Reshaping a nanobody against a Bacteroidota protein

The target was a protein annotated as a nuclear pore complex subunit from unclassified Bacteroidota, and the sequence may represent just one domain of it.

Target sequence: MDVLNLKGTDDTPTIVLNAEEKVFNISGRSLPEDAASFYNPVLTWLDDFATTQSGVAMKFEVKLEYFNTASSKLLLDIFSKLESINSNNGNSVNLEWYYEDDDEDMMEAGEEYSELVELNFTLKQY

Starting nanobody sequence: DVQLVESGGGLVQPGGSLRLSCAASESLSVDTLMAWYRQGPGEQRELVAVIFSGGDLYYADSVKGRFTISRDNAKNMVYLLMSNLRPEDTAVYYCNRGKRGPWGQGTQVTVSS

Co-folded model of the target and the binder:
Amino acid sequence: MDVLNLKGTDDTPTIVLNAEEKVFNISGRSLPEDAASFYNPVLTWLDDFATTQSGVAMKFEVKLEYFNTASSKLLLDIFSKLESINSNNGNSVNLEWYYEDDDEDMMEAGEEYSELVELNFTLKQY
Amino acid sequence: DVQLVESGGGLVQPGGSLRLSCAASESLSVDTLMAWYRQGPGEQRELVAVIFSGGDLYYADSVKGRFTISRDNAKNMVYLLMSNLRPEDTAVYYCNRGKRGPWGQGTQVTVSS
Repeated sequence: MDVLNLKGTDDTPTIVLNAEEKVFNISGRSLPEDAASFYNPVLTWLDDFATTQSGVAMKFEVKLEYFNTASSKLLLDIFSKLESINSNNGNSVNLEWYYEDDDEDMMEAGEEYSELVELNFTLKQY
Repeated sequence: DVQLVESGGGLVQPGGSLRLSCAASESLSVDTLMAWYRQGPGEQRELVAVIFSGGDLYYADSVKGRFTISRDNAKNMVYLLMSNLRPEDTAVYYCNRGKRGPWGQGTQVTVSS
């Protein structure tokens, strides 16, 4: 599989998806003007992973300082694809959701996502 | 725990419409997350639509543009308006506060000519 490596900006997160090195990370700030266009490469990459990979134990890390409403919908799309990966081809997914010590809103967002999809969410305070 | 009861399912032709209802046994906070799931024959239960605690809406790609989730807090009701129904929408539909609490019996939707 090709590596997806997007360098973050002030308004868009860093994204690294590398199946060979087993690095799956979204980090930074998510305020894209067009969230669907920004995240489409991620969704496409995950679709390709689901059809080409088997037996992978994926640790998927999300460490966002902030995300807007449009991004919140695309994150759920991402988690739904991870749920499918977790259920097929002997793959497994552990999603690590990071939130700052005093960021109750980010903690609550992680809890809401964890209640919506059949994935193992590990909420990590930093 | 709040009990949730689904209703409004039935047999409908392709292209038809149905409105599903989800009745809560007690008043829910206006910020309570509510979701609709469905389970087709021999399939896993899948997420269909969400009202997040902040009021934002989510729809699965398979139903986007055809289904509408809404709530009426005065009546303790959540709805799923389904339009332009297809045979692949055939399933038992469930509402829940995410995956919290026990699942109800659901309401059967069958789309067949």

The site comprised one helical stretch of the target, carrying Thr69, Lys73, Leu76, Asp77, Ser80 and Ser87, and another running from Glu112 to Leu116, followed by Val117 and Glu118 in a loop. The binder was a 113-residue nanobody (VHH), and every swap below was made in it. Residues are numbered sequentially along each chain, not by an antibody scheme. All structures and outcomes here came from computation, and none was measured. Each mutant was built on, and compared with, the best design up to that point, called the working design.

1. With Y58R, predicted engagement with the target faded sharply. In the binder's CDR2, Tyr58 had rested against target Leu76 and hydrogen-bonded to Asp77. The mutant could not be placed reliably on the target. Arginine might seem a natural partner for aspartate, but it probably could not replace an aromatic ring lying against leucine, and it brought a positive charge near target Lys73.

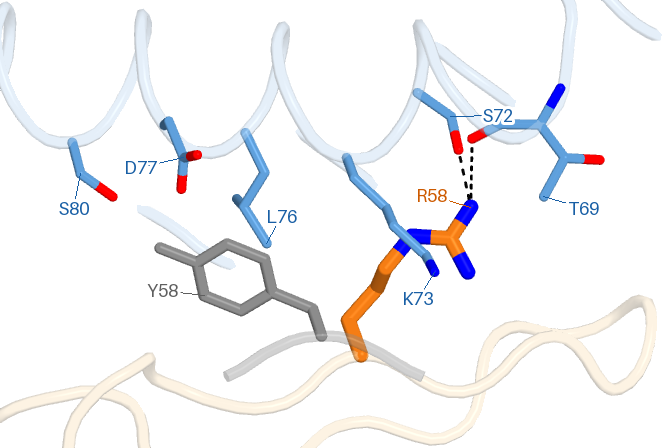
Y58R near target Lys73, Leu76 and Asp77, with the old side chain gray, the new one orange and target residues blue. Throughout, dashed lines are the polar contacts of just the one model drawn; the discussion ignores those that don't recur across predictions.

2. The predicted affinity of L33A+V50T+D56N came out far behind the working design. Binder Leu33 (CDR1) and Val50 (CDR2) had both pressed against target Leu116, with Leu33 also reaching Glu112, while Asp56 (CDR2) only grazed target Thr69. No dependable binding arrangement emerged. A smaller, more polar cover for Leu116 was a plausible cause, though the swaps were not tested separately.

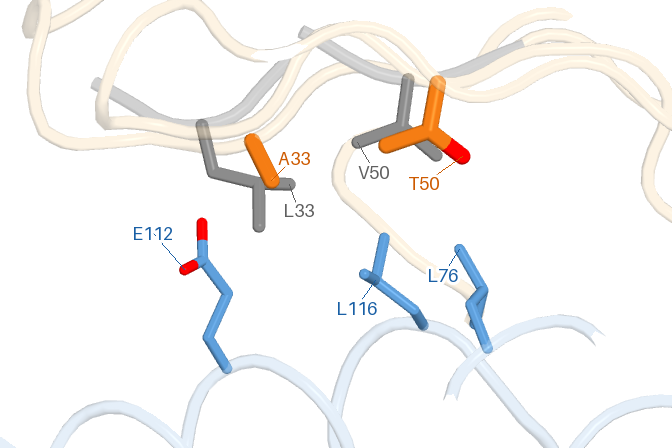
L33A and V50T with target Leu76, Glu112 and Leu116.

3. According to the prediction, V50R+L57Q+Y58K made the binder much worse at holding the target. These CDR2 swaps put positive charges where Val50 had met target Leu116 and Tyr58 had met Leu76 and Asp77. Binder Leu57 had only brushed target Lys73. The mutant's position was uncertain, perhaps because charged groups are costly to bury against leucines.

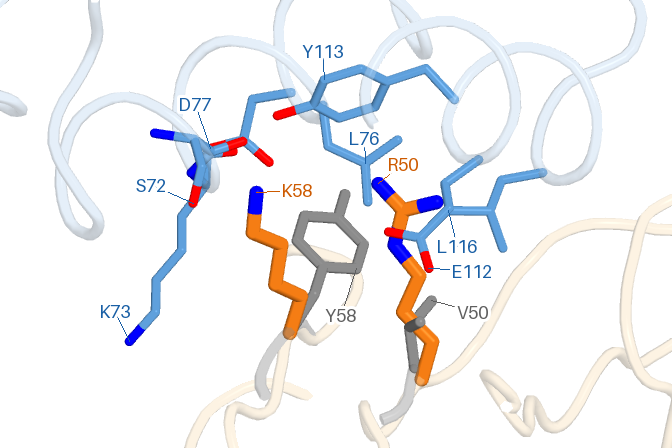
Y58K and V50R laid onto the earlier design's pose, near target Leu76, Asp77 and Leu116.

4. Once L33I was in the sequence, predicted affinity was essentially unchanged. Isoleucine kept the binder's contact with target Leu116 but lost the one with Glu112. This suggested that a similarly sized hydrocarbon against Leu116 was enough here. The working design kept Leu33.

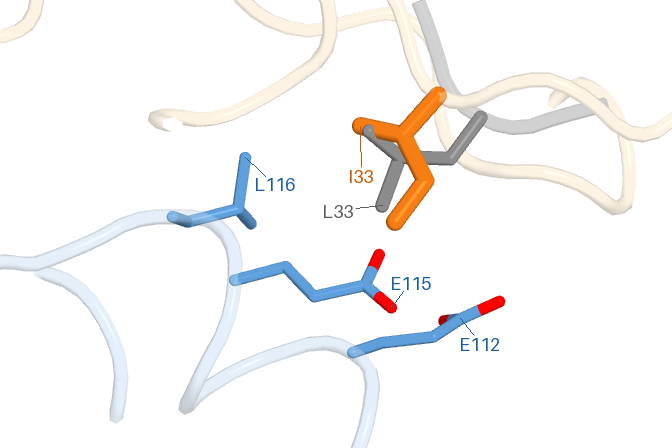
L33I beside target Glu112, Glu115 and Leu116.

5. The modelled engagement of F52K+S53G+Y58N fell steeply. In CDR2, Phe52 had nestled among target Leu76, Tyr113 and Leu116, Ser53 had hydrogen-bonded to target Glu112, and Tyr58 had covered Leu76. The mutant found no trustworthy fit. Losing both aromatic rings and the serine hydroxyl probably stripped away too much, but the blame could not be divided.

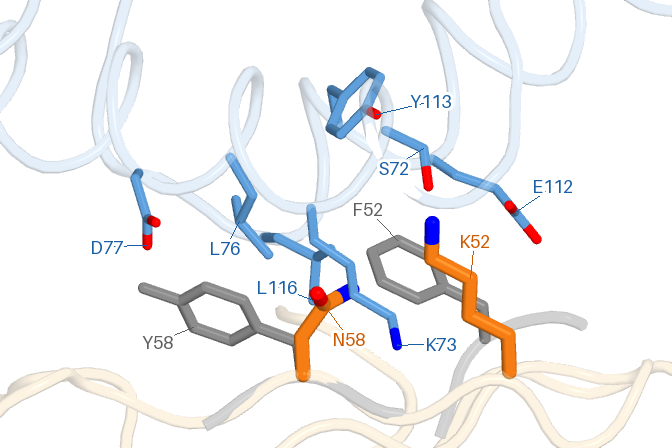
Y58N and F52K laid onto the earlier design's pose, near target Leu76, Asp77, Tyr113 and Leu116.

6. Set against the working design, F52W came out about even in predicted affinity. Tryptophan gave up phenylalanine's packing with target Leu76, Tyr113 and Leu116 and hydrogen-bonded to Glu112, while binder Ser53 lost its own bond to that glutamate. Elsewhere, binder Gln44 met target Ser87, and the backbone of binder Leu57 bonded to target Lys73. Gains and losses apparently balanced, and Phe52 stayed.

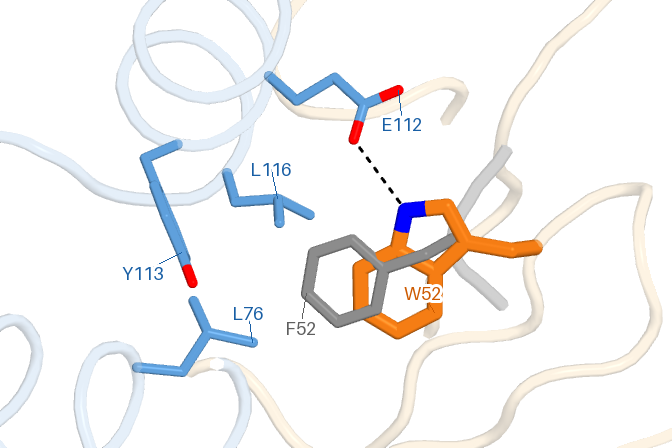
F52W among target Leu76, Glu112, Tyr113 and Leu116.

7. S53G+R97N+G98V was predicted to make the binder worse at holding the target. It removed the hydroxyl through which binder Ser53 bonded to target Glu112. In CDR3, Arg97 had made no lasting contact, and Gly98 had only skimmed target Glu115 and Leu116. The complex could not be modelled with confidence. The missing bond, or a branched valine constraining the loop, could have contributed.

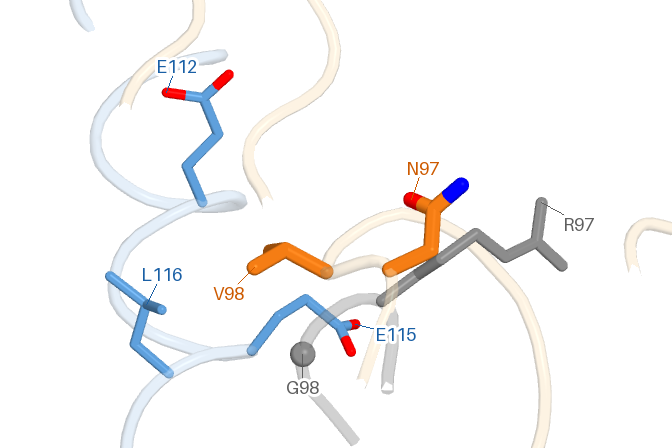
G98V and R97N near target Glu112, Glu115 and Leu116.

8. With K99W in the sequence, predicted affinity was far higher. In CDR3, Lys99 had paired backbone to backbone with target Glu115, bonded to the backbone of Val117, and lain against Glu115, Val117 and Glu118. Tryptophan kept all of this, added a hydrogen bond to the backbone of target Ser114, and reached Leu116. Despite the acidic neighbors, a broad, rigid ring seemed to suit this helix end better than a flexible positive chain. This mutant became the working design.

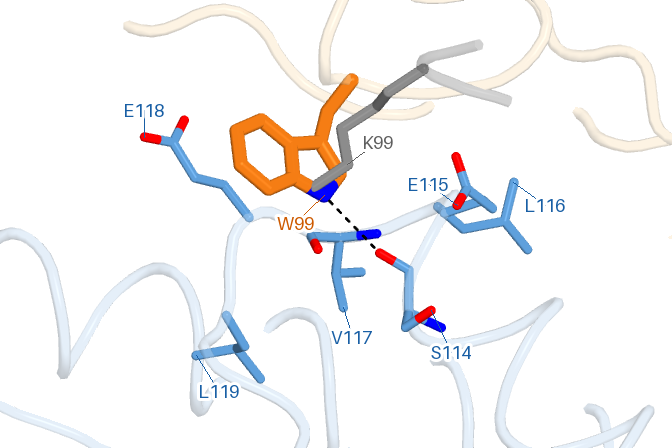
K99W alongside target Ser114, Glu115, Leu116, Val117 and Glu118.

9. Computed engagement for A35L+R97H+G98R dropped a long way. Binder Ala35 (CDR1) had sat at the fringe of target Leu116, and Arg97 and Gly98 at the fringe of Glu115. No reliable pose was found. Such faint contacts did not explain the loss, although larger side chains at 35 and 98 may have lacked room.

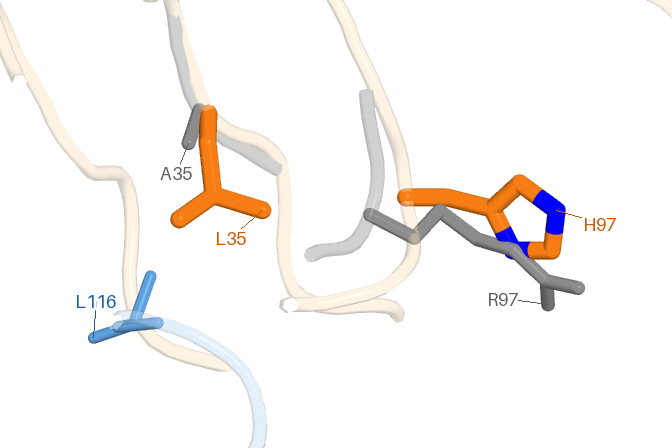
A35L and R97H laid onto the earlier design's pose, with target Leu116.

10. F52W, now made alongside Trp99, came out level with the working design in predicted affinity. Binder Phe52 had been touching target Glu112 and Leu116. Tryptophan left Leu116, leaned on Glu112 and again hydrogen-bonded to it in place of binder Ser53. Target Lys73 gained a salt bridge with binder Asp56 and a bond to the Leu57 backbone, and binder Asp61 no longer sat close to the like-charged target Asp77. These additions brought no net benefit, so the swap was dropped.

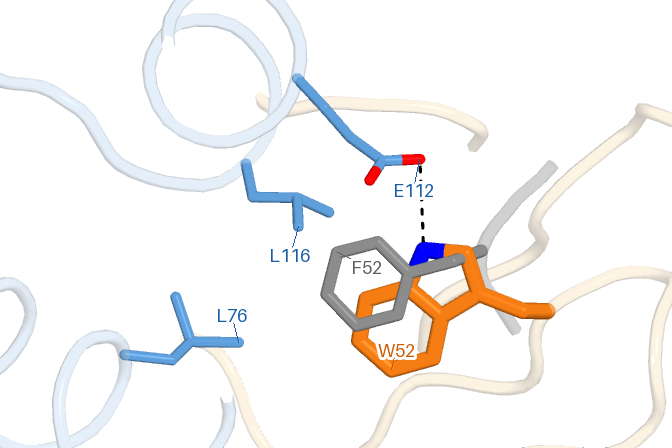
F52W with target Leu76, Glu112 and Leu116.

11. By the prediction, F52K left the binder far less able to hold the target. Replacing the ring that lay against target Glu112 and Leu116 left no convincing placement. Since tryptophan had been tolerated, the position appeared to need a bulky, largely nonpolar side chain more than a countercharge for Glu112.

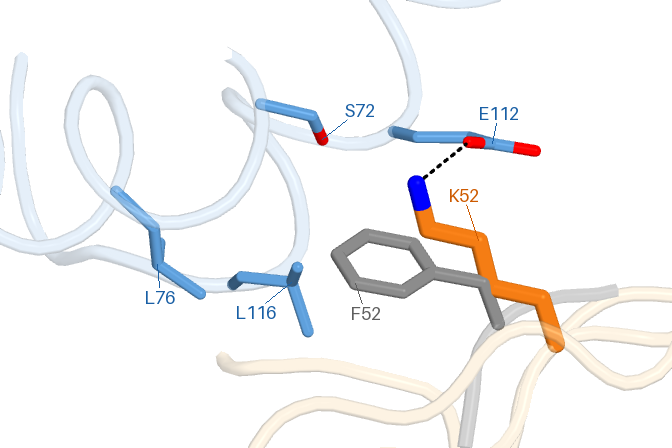
F52K near target Leu76, Glu112 and Leu116.

12. Once M34L was introduced, predicted affinity was higher. Neither methionine nor leucine at this CDR1 position made steady contact with the target. However, binder Phe52 now reached target Leu76, and the Leu57 backbone bonded to target Lys73. This position usually faces a nanobody's core, so the swap may have acted indirectly by adjusting the loops. It was carried into the working design.

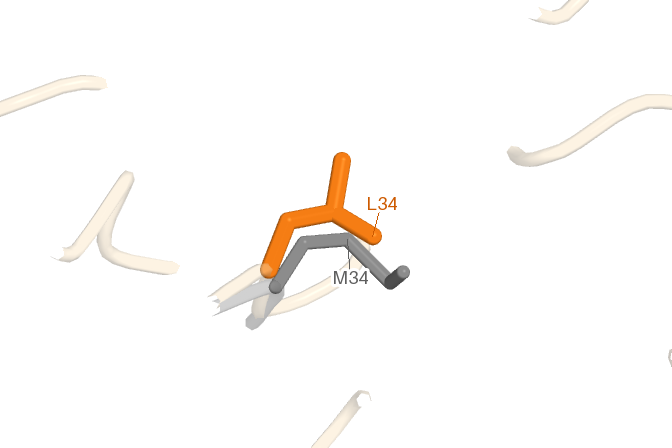
M34L, with no target residue close enough to be drawn.

13. The expected engagement of L33S+F52N+Y58W weakened greatly. Binder Leu33 and Phe52 had both covered target Glu112 and Leu116, with Phe52 also on Leu76, while Tyr58 had lain along Lys73, Leu76 and Asp77. The mutant had no well-defined position. Small polar residues at 33 and 52 probably left the target's leucines poorly covered, and the effect of Trp58 could not be read separately.

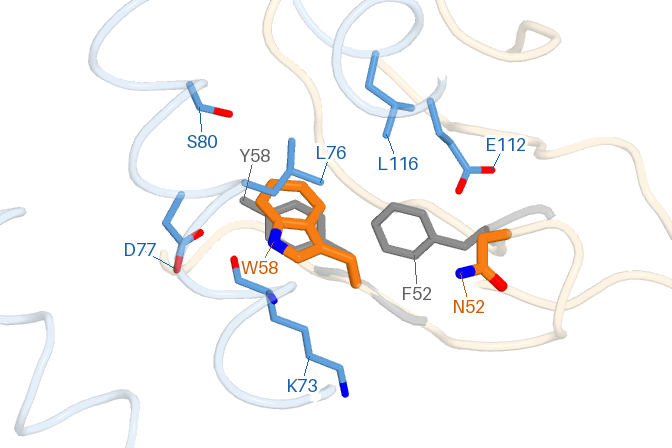
Y58W and F52N laid onto the earlier design's pose, near target Lys73, Leu76, Asp77, Glu112 and Leu116.

14. In predicted affinity, R100N trailed the working design by a wide margin. In CDR3, Arg100 had formed a salt bridge with target Glu115 and a hydrogen bond to the Ser114 backbone. The shorter, neutral asparagine hardly reached either. Binder Trp99 also lost its Ser114 bond and its packing against Glu115, and the Leu57 bond to target Lys73 disappeared. New contacts from binder Phe52 to target Tyr113 and binder Asp56 to target Thr69 did not compensate. Arginine's reach and charge seemed to steady this part of the loop.

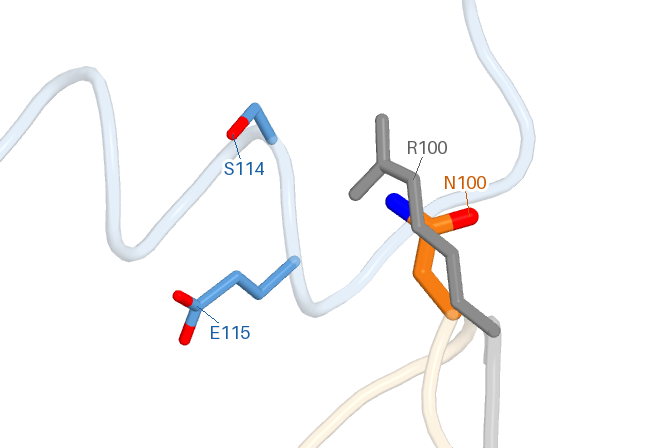
R100N beside target Ser114 and Glu115.

15. According to the prediction, V30P+Y58W+G101S made the binder better at holding the target. Like tyrosine, Trp58 lay against target Lys73 and Leu76 and hydrogen-bonded to Asp77. It packed less against Asp77 but added a bond to the Lys73 backbone. Binder Phe52 picked up target Tyr113, while Trp99 lost touch with Leu116. Positions 30 (CDR1) and 101 (CDR3) had no steady target contact before or after, yet could have influenced loop shape, so no single swap earned the credit. All three entered the working design.

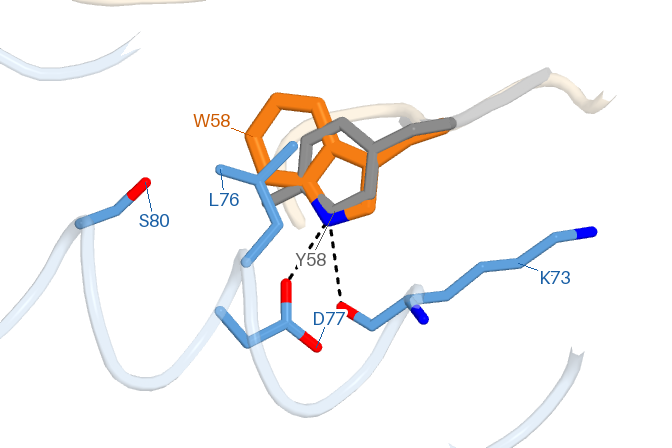
Y58W with target Lys73, Leu76, Asp77 and Ser80.

16. With L33W in place, predicted affinity was much lower. Tryptophan kept leucine's contacts with target Glu112 and Leu116 and added Tyr113, and binder Val50 gained target Leu76. But binder Phe52 lost Glu112 and Tyr113, and the Leu57 backbone lost target Lys73. The large ring seemed to crowd CDR2 out of position, unlike the leucine-sized isoleucine tried earlier.

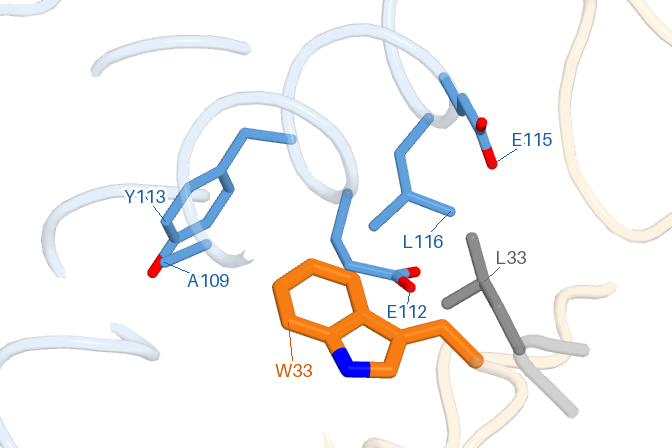
L33W among target Ala109, Glu112, Tyr113, Glu115 and Leu116.

17. Predicted engagement declined for D56L+W99H+R100Y. Binder Leu56 settled against target Thr69 and Lys73, which aspartate had only grazed, and His99 reproduced tryptophan's contacts with a smaller ring. Tyr100 rested on target Ser114 and Glu115 without arginine's hydrogen bond or salt bridge. Binder Arg45 gained a salt bridge with target Glu118, while the bonds from binder Gln44 to target Ser87 and from Leu57 to Lys73 were lost. Losing Arg100 was a plausible contributor, given the R100N result.

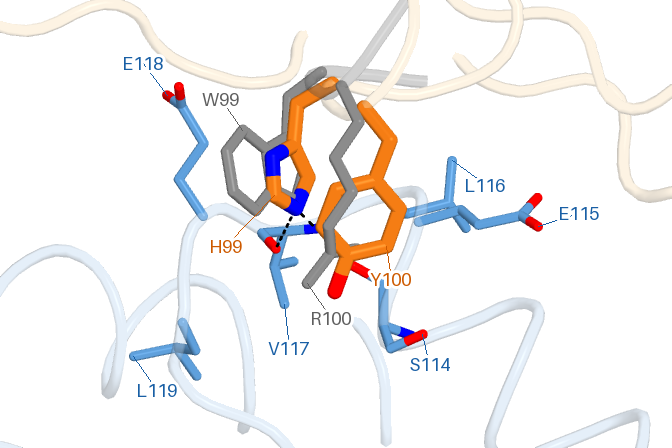
W99H and R100Y along target Ser114, Glu115, Val117 and Glu118.

18. The computed affinity of W99R came out behind the working design. Arginine preserved the hydrogen bonds to the backbone of target Ser114, Glu115 and Val117, but no longer lay against Val117 or Glu118. Binder Arg100 moved against Glu115 and lost its Ser114 bond. As with the original lysine, a flexible positive chain seemed a poorer match for this surface than tryptophan's ring.

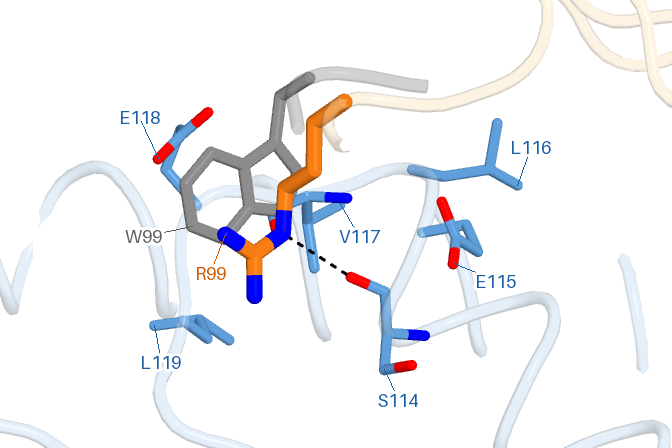
W99R alongside target Ser114, Glu115, Val117 and Glu118.

19. F52L+S53R+R100S was predicted to make the binder far worse at holding the target. Leu52 touched target Lys73 instead of Leu76, Glu112, Tyr113 and Leu116. Arg53 traded serine's hydrogen bonds to target Glu112 for salt bridges with Glu108 and Glu112, and Ser100 hydrogen-bonded to Glu115 in place of a salt bridge. Binder Asp56 and Trp58 gained contact with target Lys73 and Ser80, respectively, but Leu57 and Trp58 lost their bonds to Lys73, and Trp99 its bond to Ser114. The new charge pairs apparently could not offset the disrupted packing and lost bonds.

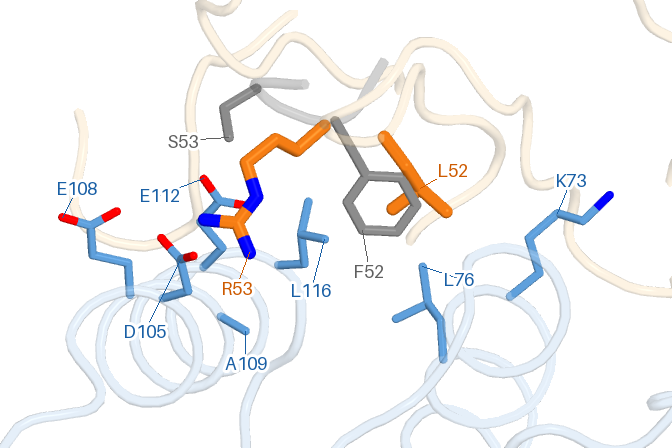
F52L and S53R near target Lys73, Leu76, Glu108, Glu112 and Leu116.

The best design overall was mutant 15, carrying V30P+M34L+Y58W+K99W+G101S relative to the start. Its interface was modelled with confidence, and its predicted binding was far better than that of the starting nanobody.

Final sequence: DVQLVESGGGLVQPGGSLRLSCAASESLSPDTLLAWYRQGPGEQRELVAVIFSGGDLWYADSVKGRFTISRDNAKNMVYLLMSNLRPEDTAVYYCNRGWRSPWGQGTQVTVSS

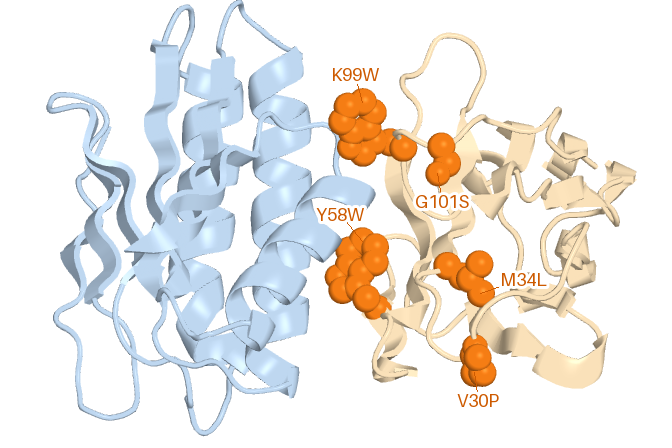
The whole final complex, with the target pale blue, the binder pale orange and the side chains that differ from the start as orange spheres.

Against this target, the predictions favored nonpolar cover for its Leu76 and Leu116, supplied by binder Leu33, Leu47, Val50, Phe52 and Trp58. Position 33 suited leucine or isoleucine, and position 52 an aromatic ring. Position 58 did best with a ring able to hydrogen-bond to target Asp77. Around this patch, binder Ser53 bonded to target Glu112, the Leu57 backbone to Lys73, and framework Tyr37 and Gln44 to the Leu116 backbone and Ser87, respectively.

In CDR3, the predictions favored tryptophan at 99, lying along target Glu115, Val117 and Glu118 with its backbone pairing intact, and arginine at 100 to bridge to Glu115. Leucine at 34 helped without directly engaging the target. They disfavored positive charges at 52, 58 and 99 despite the nearby acids, an oversized ring at 33, the loss of Arg100, and combinations that put small or polar residues over the target's leucines.